Side-chain substitutions in a minibinder against a bacterial RNA 2'-phosphotransferase

The target is a putative RNA 2'-phosphotransferase from bacteria, or possibly one domain of it. Its binding site combines helices, strands and loops, with nonpolar side chains lying among several lysines and arginines.

Target sequence: MKYAMVKSGRYMVHSVPKKLLKQPAIPPIALYHGTSPELARIILKDGLLPMRRQYVYLSIDIDTAIQVGRRKSNKPVLLQIETDGTMKNGTIFYRGNDIVWLANHISSEFIASHVQE

Starting binder, 85 residues: GLKKVYEKLRRLAEKHLSKVPPKNAERIRRVLREMRRLLEEGKMNAELFRMYFREVEIGGMQYPPLMQSLDEVDEMIEKEMEKEQ

Here is the predicted structure of the unmutated complex.
Amino acid sequence: MKYAMVKSGRYMVHSVPKKLLKQPAIPPIALYHGTSPELARIILKDGLLPMRRQYVYLSIDIDTAIQVGRRKSNKPVLLQIETDGTMKNGTIFYRGNDIVWLANHISSEFIASHVQE
Amino acid sequence: GLKKVYEKLRRLAEKHLSKVPPKNAERIRRVLREMRRLLEEGKMNAELFRMYFREVEIGGMQYPPLMQSLDEVDEMIEKEMEKEQ
Repeated sequence: MKYAMVKSGRYMVHSVPKKLLKQPAIPPIALYHGTSPELARIILKDGLLPMRRQYVYLSIDIDTAIQVGRRKSNKPVLLQIETDGTMKNGTIFYRGNDIVWLANHISSEFIASHVQE
Repeated sequence: GLKKVYEKLRRLAEKHLSKVPPKNAERIRRVLREMRRLLEEGKMNAELFRMYFREVEIGGMQYPPLMQSLDEVDEMIEKEMEKEQ
């Protein structure tokens, strides 16, 4: 297995298998994040940060984001990310799989509450 | 230890993988096989385990019952991370 060096937050660089490394990619114009009302208020103020993860997880569609949000609340809040502005602001996006995208951080100025369907 | 956490993760994944889209399920199975191999070879630590675990989370993201089940594993991993610090 081949390894590469990866910076992990402010901690020491770690040797990781290259299969776990993500390649930058261009996302759809809009991506979504489902969460609790409490967390949504924080995210709309401070931005979407990876916390204990390397990436924030974003959904390609509303239904997936709502399903993810239900992990955190029975009344999830749906947030919409404007990806063009986010990229111009320095955020790098990565493809996670068919329906999941990853980002290192997203400024609150590119995040808005999505009207419930 | 990490072997106990892995067995918990494996059982939870097997319980739910039939309900995950086939591509995502196969990816999760490959990740689990690699994790088992690294554990058997003595090449796994908690931080690397967590990185592989995140691949399982990504693969199961669209299926909430699997995601909810993974919260317990996430906590177990954090405890192992603390032991390695």

All structures and outcomes described here are computed predictions, and none has been checked by experiment.

The binder meets the target mainly through helix 3. Binder M51 and Y52 lie against target V16, P17 and L20, while binder I58 and M61 cover a patch that includes target Y57, V68, V100 and L102. Target K22, R52, R53 and R71 bring positive charge to the site. Each mutant is compared with the current lead, the best design so far, which at first is the starting binder.

1. Should Y52->L be adopted, the target is predicted to be held more weakly. Binder Y52, in helix 3, rests against target P17 and L20, whereas the mutant cannot be placed reliably on the target. Leucine is hydrophobic too, but it probably cannot replace the broad ring that tyrosine offers to a proline.

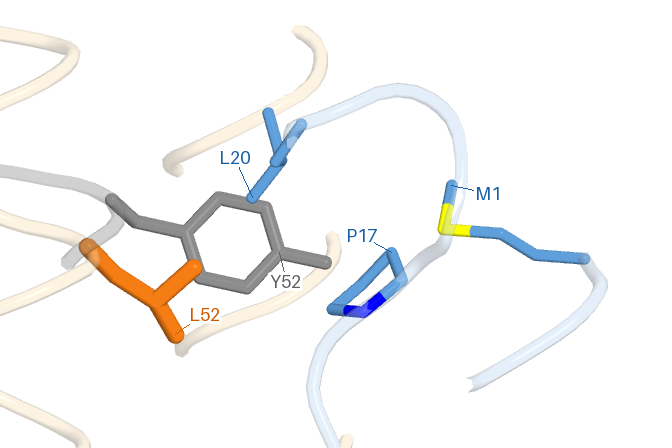
Y52->L near target M1, P17 and L20, with the old side chain in gray, the new one in orange and target residues in blue. In every panel, a dashed line is a polar contact in that particular model; the text follows the consensus of the predictions, so the two can differ.

2. Consider E55->D, which is predicted to leave binding about the same. In helix 3, either acid touches target L20 and forms a salt bridge with target K22, so the shorter side chain appears sufficient. Elsewhere, target K19 gains a salt bridge with binder E34 but also comes near the like charge of binder R37. The current lead keeps E55.

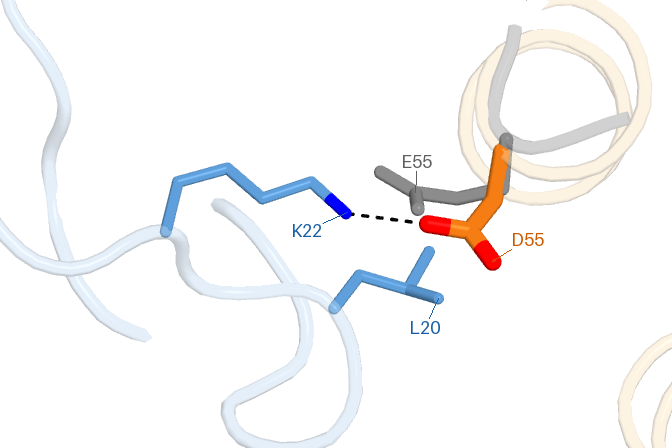
E55->D beside target L20 and K22.

3. The computed outcome of R27->Q with E34->V is a large loss of binding. Both positions are in helix 2, where R27 sits near the like charge of target K22 and E34 has no stable target contact. The mutant has no dependable bound structure, and the old contacts do not explain the loss. Valine is a poor helix former, which may matter, but neither substitution is tested alone.

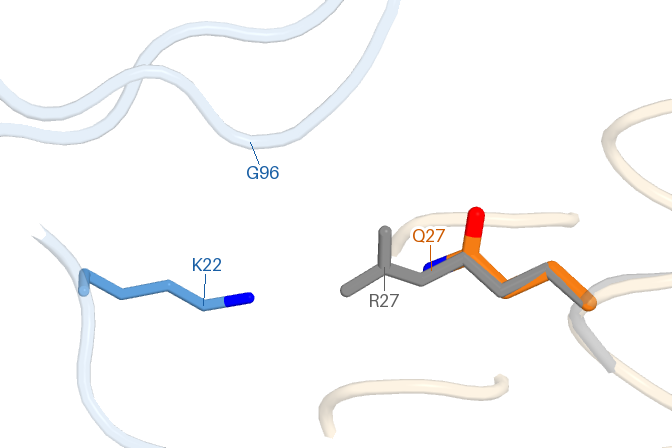
R27->Q overlaid on the current lead's pose, with target K22 and G96.

4. The mutant carrying L48->F and E55->L loses much of its predicted affinity. In helix 3 of the current lead, L48 only grazes target P17 and L20, while E55 touches target L20 and pairs with target K22. How the mutant would sit is uncertain. Leucine cannot form the salt bridge and phenylalanine may crowd its neighbors, so either substitution could be responsible.

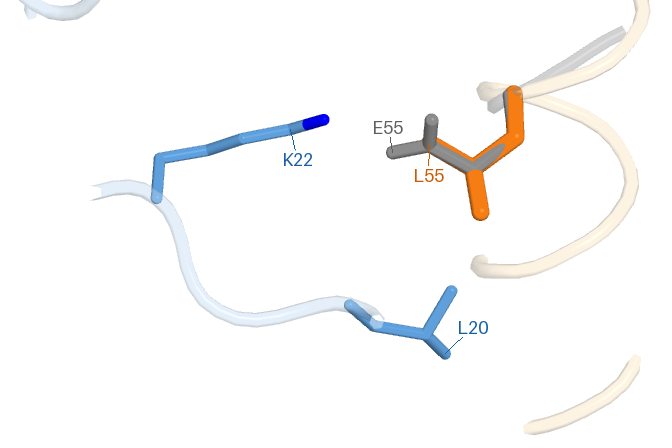
E55->L overlaid on the current lead's pose, with target L20 and K22.

5. With E57->S in place, the binder is expected to bind far worse. Binder E57, in helix 3, forms salt bridges with target R53 and R71, and both touches and hydrogen bonds to target Y57. No trustworthy complex emerges for the mutant. Serine is short and neutral, and presumably lacks the reach and charge to engage these arginines.

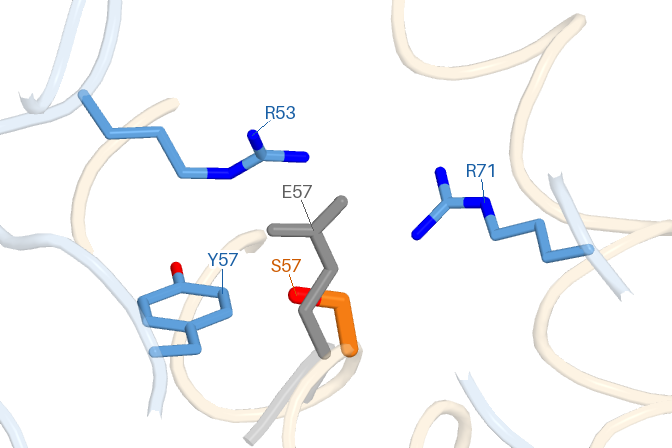
E57->S overlaid on the current lead's pose, with target R53, Y57 and R71.

6. Should R27->S and Y52->L be adopted together, the modelled hold on the target will be weaker. Serine removes a helix 2 charge near target K22, but leucine again removes the ring lying on target P17 and L20, and the binder's placement becomes uncertain. Y52->L alone has a similar result, so any relief of repulsion seems unable to make up for it.

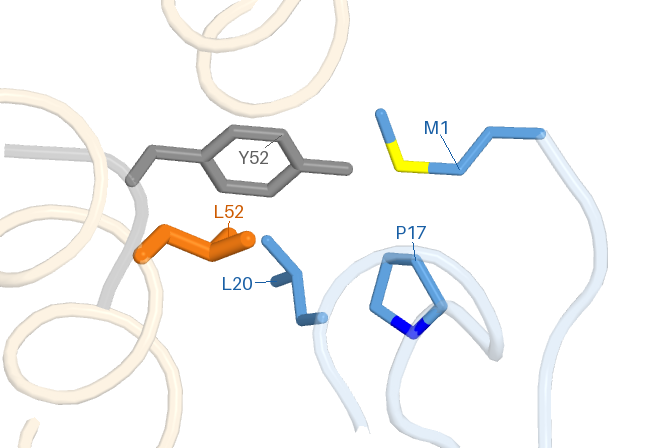
Y52->L with target M1, P17 and L20.

7. Consider R50->M with R54->E, a pair predicted to improve binding greatly. Both arginines sit in helix 3, where R50 brushes target R52 and R54 presses against the like charge of target R53. In the mutant, M50 and E54 both lie against target R53. E54 also hydrogen bonds to the backbone of target Q54 and Y55 and to the side chains of target Q54 and Y57. The binder shifts, bringing its M51 onto target Q54 and its E34 and R37 near target K19, while its I58 leaves target V100. Reduced repulsion and new hydrogen bonds probably both help, although the share of each substitution is unknown. This mutant becomes the current lead.

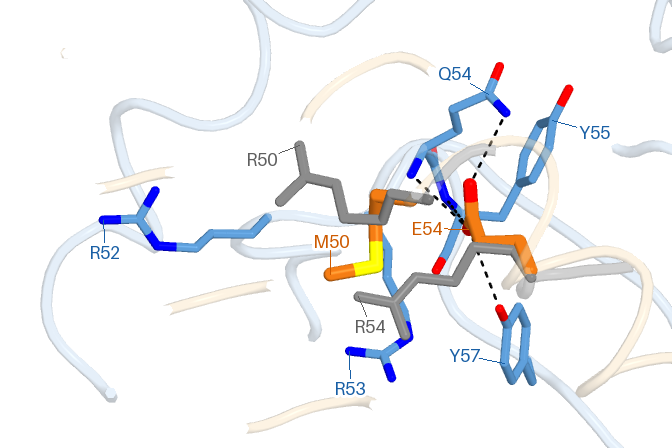
R54->E and R50->M with target R52, R53, Q54, Y55 and Y57.

8. The predicted outcome of M51->L with Y52->F is a loss of binding. These helix 3 positions keep their partners: target V16 and Q54 for position 51, and target P17 and L20 for position 52. The contacts therefore do not explain the result. The flexibility of methionine or the hydroxyl of tyrosine may contribute to the fit.

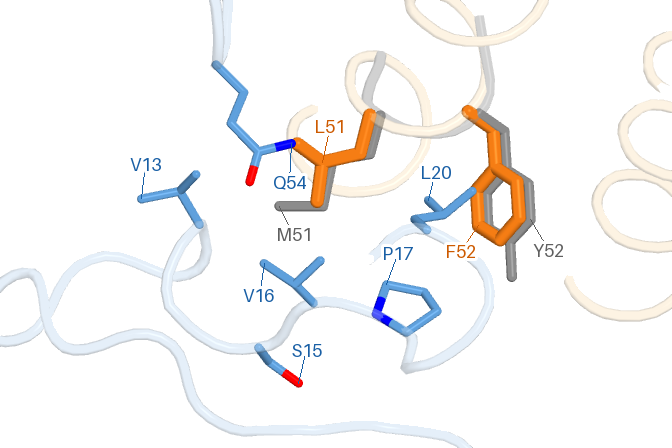
M51->L and Y52->F with target V13, S15, V16, P17, L20 and Q54.

9. The mutant carrying M51->Q and Y52->H loses affinity in the model. Binder Q51 retains target Q54 but loses target V16, and binder H52 retains target L20 but loses target P17. Farther along helix 3, E57 and I58 no longer pack against target Y57. New polar contacts, from binder R27 to the backbone of target G96 and from binder E78 to target R52, do not compensate. The more polar pair seems to cover this nonpolar stretch less well.

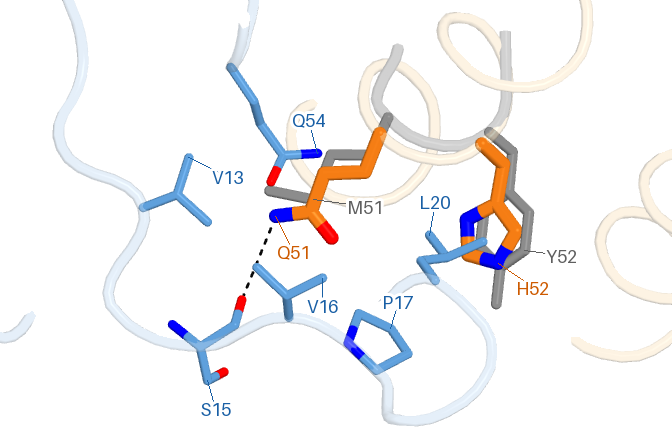
M51->Q and Y52->H with target V13, S15, V16, P17, L20 and Q54.

10. With E55->D and M67->R in place, the binder is predicted to bind far worse. Binder E55 pairs with target K22, and M67, in helix 4, lies against target R71. The mutant's own contacts cannot be assigned with confidence. Because E55->D is tolerated in the starting binder, suspicion falls on R67, which would put a positive charge beside target R71. The current lead has changed since that comparison, however, so the inference is tentative.

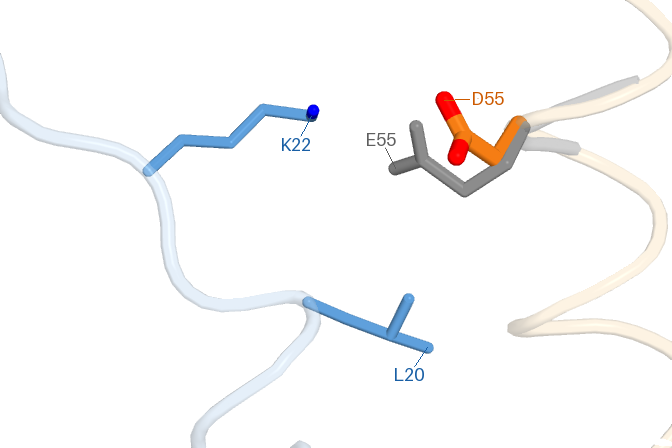
E55->D overlaid on the current lead's pose, with target L20 and K22.

11. Should E54->Q be adopted, the target is expected to be held about equally tightly. The new helix 3 glutamine touches target R53, Q54 and Y57 and keeps the hydrogen bond to the backbone of target Q54. The glutamate's other hydrogen bonds disappear, as does the contact of binder M51 with target V16. A negative charge thus seems dispensable here when a polar side chain of similar shape remains. The current lead keeps E54.

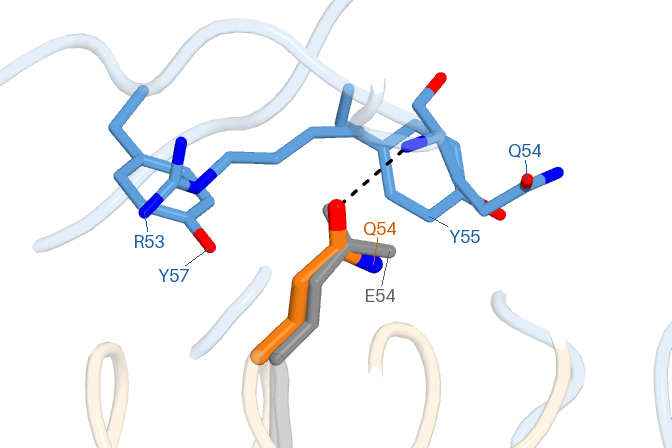
Binder E54->Q with target R53, Q54, Y55 and Y57.

12. Consider F53->R with E57->D, which sharply worsens computed binding. In helix 3, a phenylalanine that only skims target R53 becomes an arginine close to that like charge. Binder D57 still pairs with target R53 and touches target Y57, but the hydrogen bond to that tyrosine is lost, as is the one from binder E54 to the side chain of target Q54. Added repulsion and shorter reach are both plausible causes.

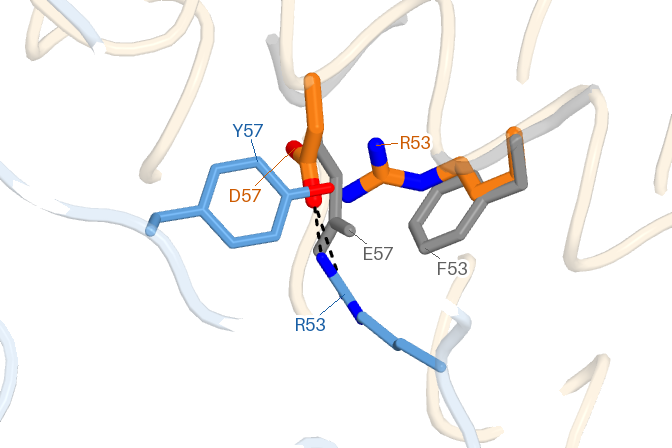
Binder E57->D and F53->R with target R53 and Y57.

13. The modelled outcome of K23->Y with E78->Y is a loss of binding. Binder K23, in helix 2, forms a salt bridge with target D98, whereas Y23 finds no lasting partner. In helix 4, Y78 lies against target R52 as E78 does, and that arginine gains a salt bridge with binder D74 while losing contact with binder M81. The cost may come from the missing bridge to target D98 or from removing an acid beside an arginine.

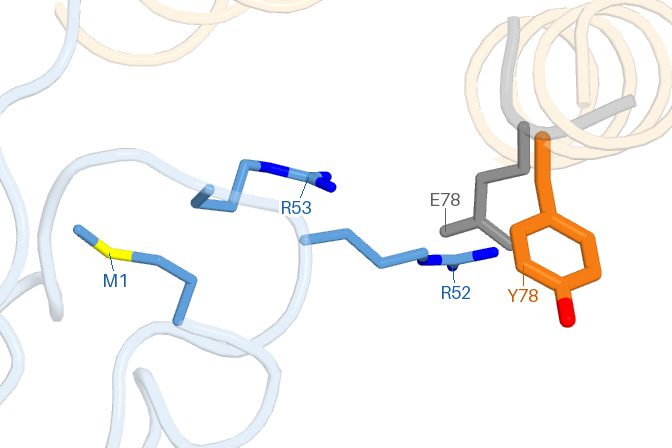
E78->Y with target M1, R52 and R53.

14. The mutant carrying Q62->T and M67->Y gains a great deal of predicted affinity. In helix 3, T62 touches target I99 just as glutamine does. In helix 4, Y67 keeps methionine's contact with target R71, adds a hydrogen bond to it and reaches target V68. Binder Q68 also gains a hydrogen bond to the backbone of target Q67, and binder D74 a salt bridge with target R71. An aromatic ring with a hydroxyl suits such a mixed surface, although its effect is not separated from that of T62. This mutant becomes the current lead, even though its M51 slips off target V16.

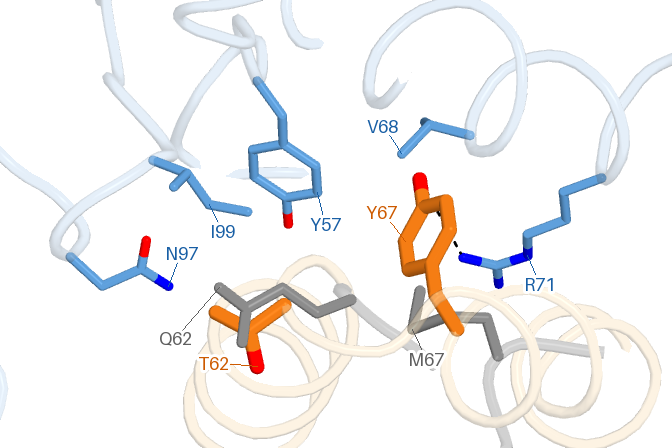
M67->Y and Q62->T with target Y57, V68, R71, N97 and I99.

15. With N45->G in place, the binder is predicted to bind better. Position 45 lies in a binder loop, and neither residue makes a stable contact with the target. Elsewhere, binder M51 regains target V16, and binder Y67 gains a backbone hydrogen bond with target R71. The effect is probably indirect: glycine allows a wider range of backbone angles and may let the helices settle more favorably. The substitution is carried into the current lead.

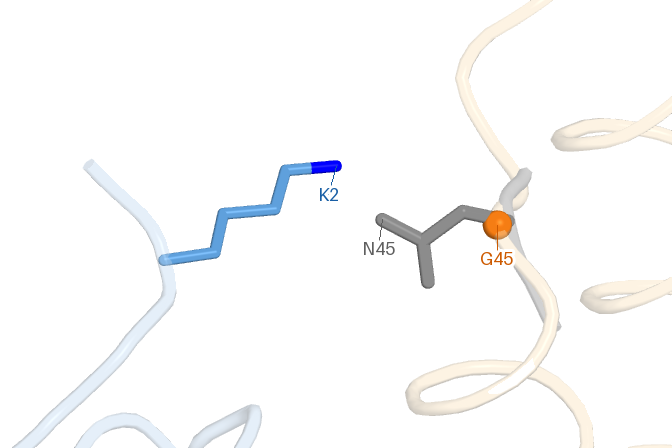
N45->G with target K2.

16. Should E54->L be adopted, the target is predicted to be held more weakly. In helix 3, leucine touches target Y55 and Y57 but cannot reproduce glutamate's hydrogen bonds to target Q54, Y55 and Y57. Packing against target R53 and Q54 is also lost, and binder I58 leaves target L102. Since glutamine is tolerated here in an earlier lead, the position appears to favor hydrogen bonding, with or without a negative charge. The current lead keeps E54.

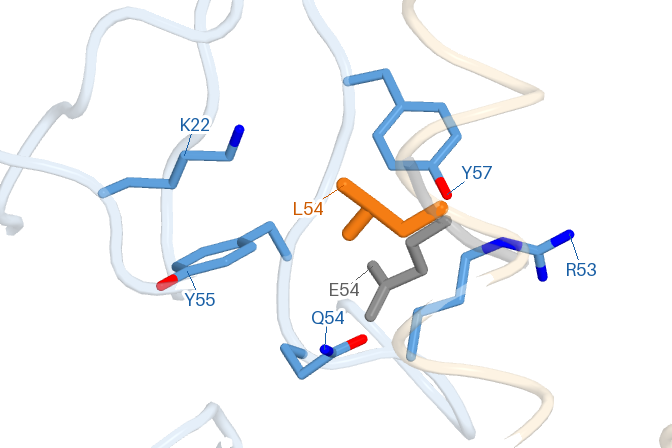
E54->L with target K22, R53, Q54, Y55 and Y57.

The best design overall is mutant 15, which carries N45->G, R50->M, R54->E, Q62->T and M67->Y. It is predicted to bind far better than the starting binder, and its interface is modelled with confidence.

Final sequence: GLKKVYEKLRRLAEKHLSKVPPKNAERIRRVLREMRRLLEEGKMGAELFMMYFEEVEIGGMTYPPLYQSLDEVDEMIEKEMEKEQ

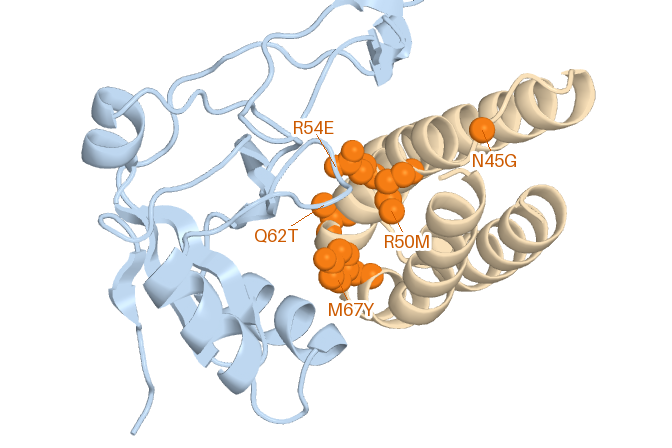
The final complex, with the target in pale blue, the binder in pale orange and the side chains that differ from the start as orange spheres.

The predictions favor a binder whose helix 3 covers the target's nonpolar patches and offers acids to the basic residues around them. Binder M51 and Y52 are the preferred pair against target V16, P17 and L20. Binder I58 and M61 cover the patch around target Y57 and V100, although neither is varied here. Position 57 favors glutamate, which reaches target R53, Y57 and R71. Position 54 favors a hydrogen-bonding glutamate or glutamine, alongside M50, and position 55 accepts either acid in the starting binder. Y67 in helix 4 is favored together with T62, as is glycine at loop position 45.

The predictions disfavor leucine at binder position 52 or 54 and a short side chain at 57. They also suggest avoiding arginine at positions 50, 53, 54 and 67, which face the target's own arginines, although that evidence comes entirely from paired substitutions.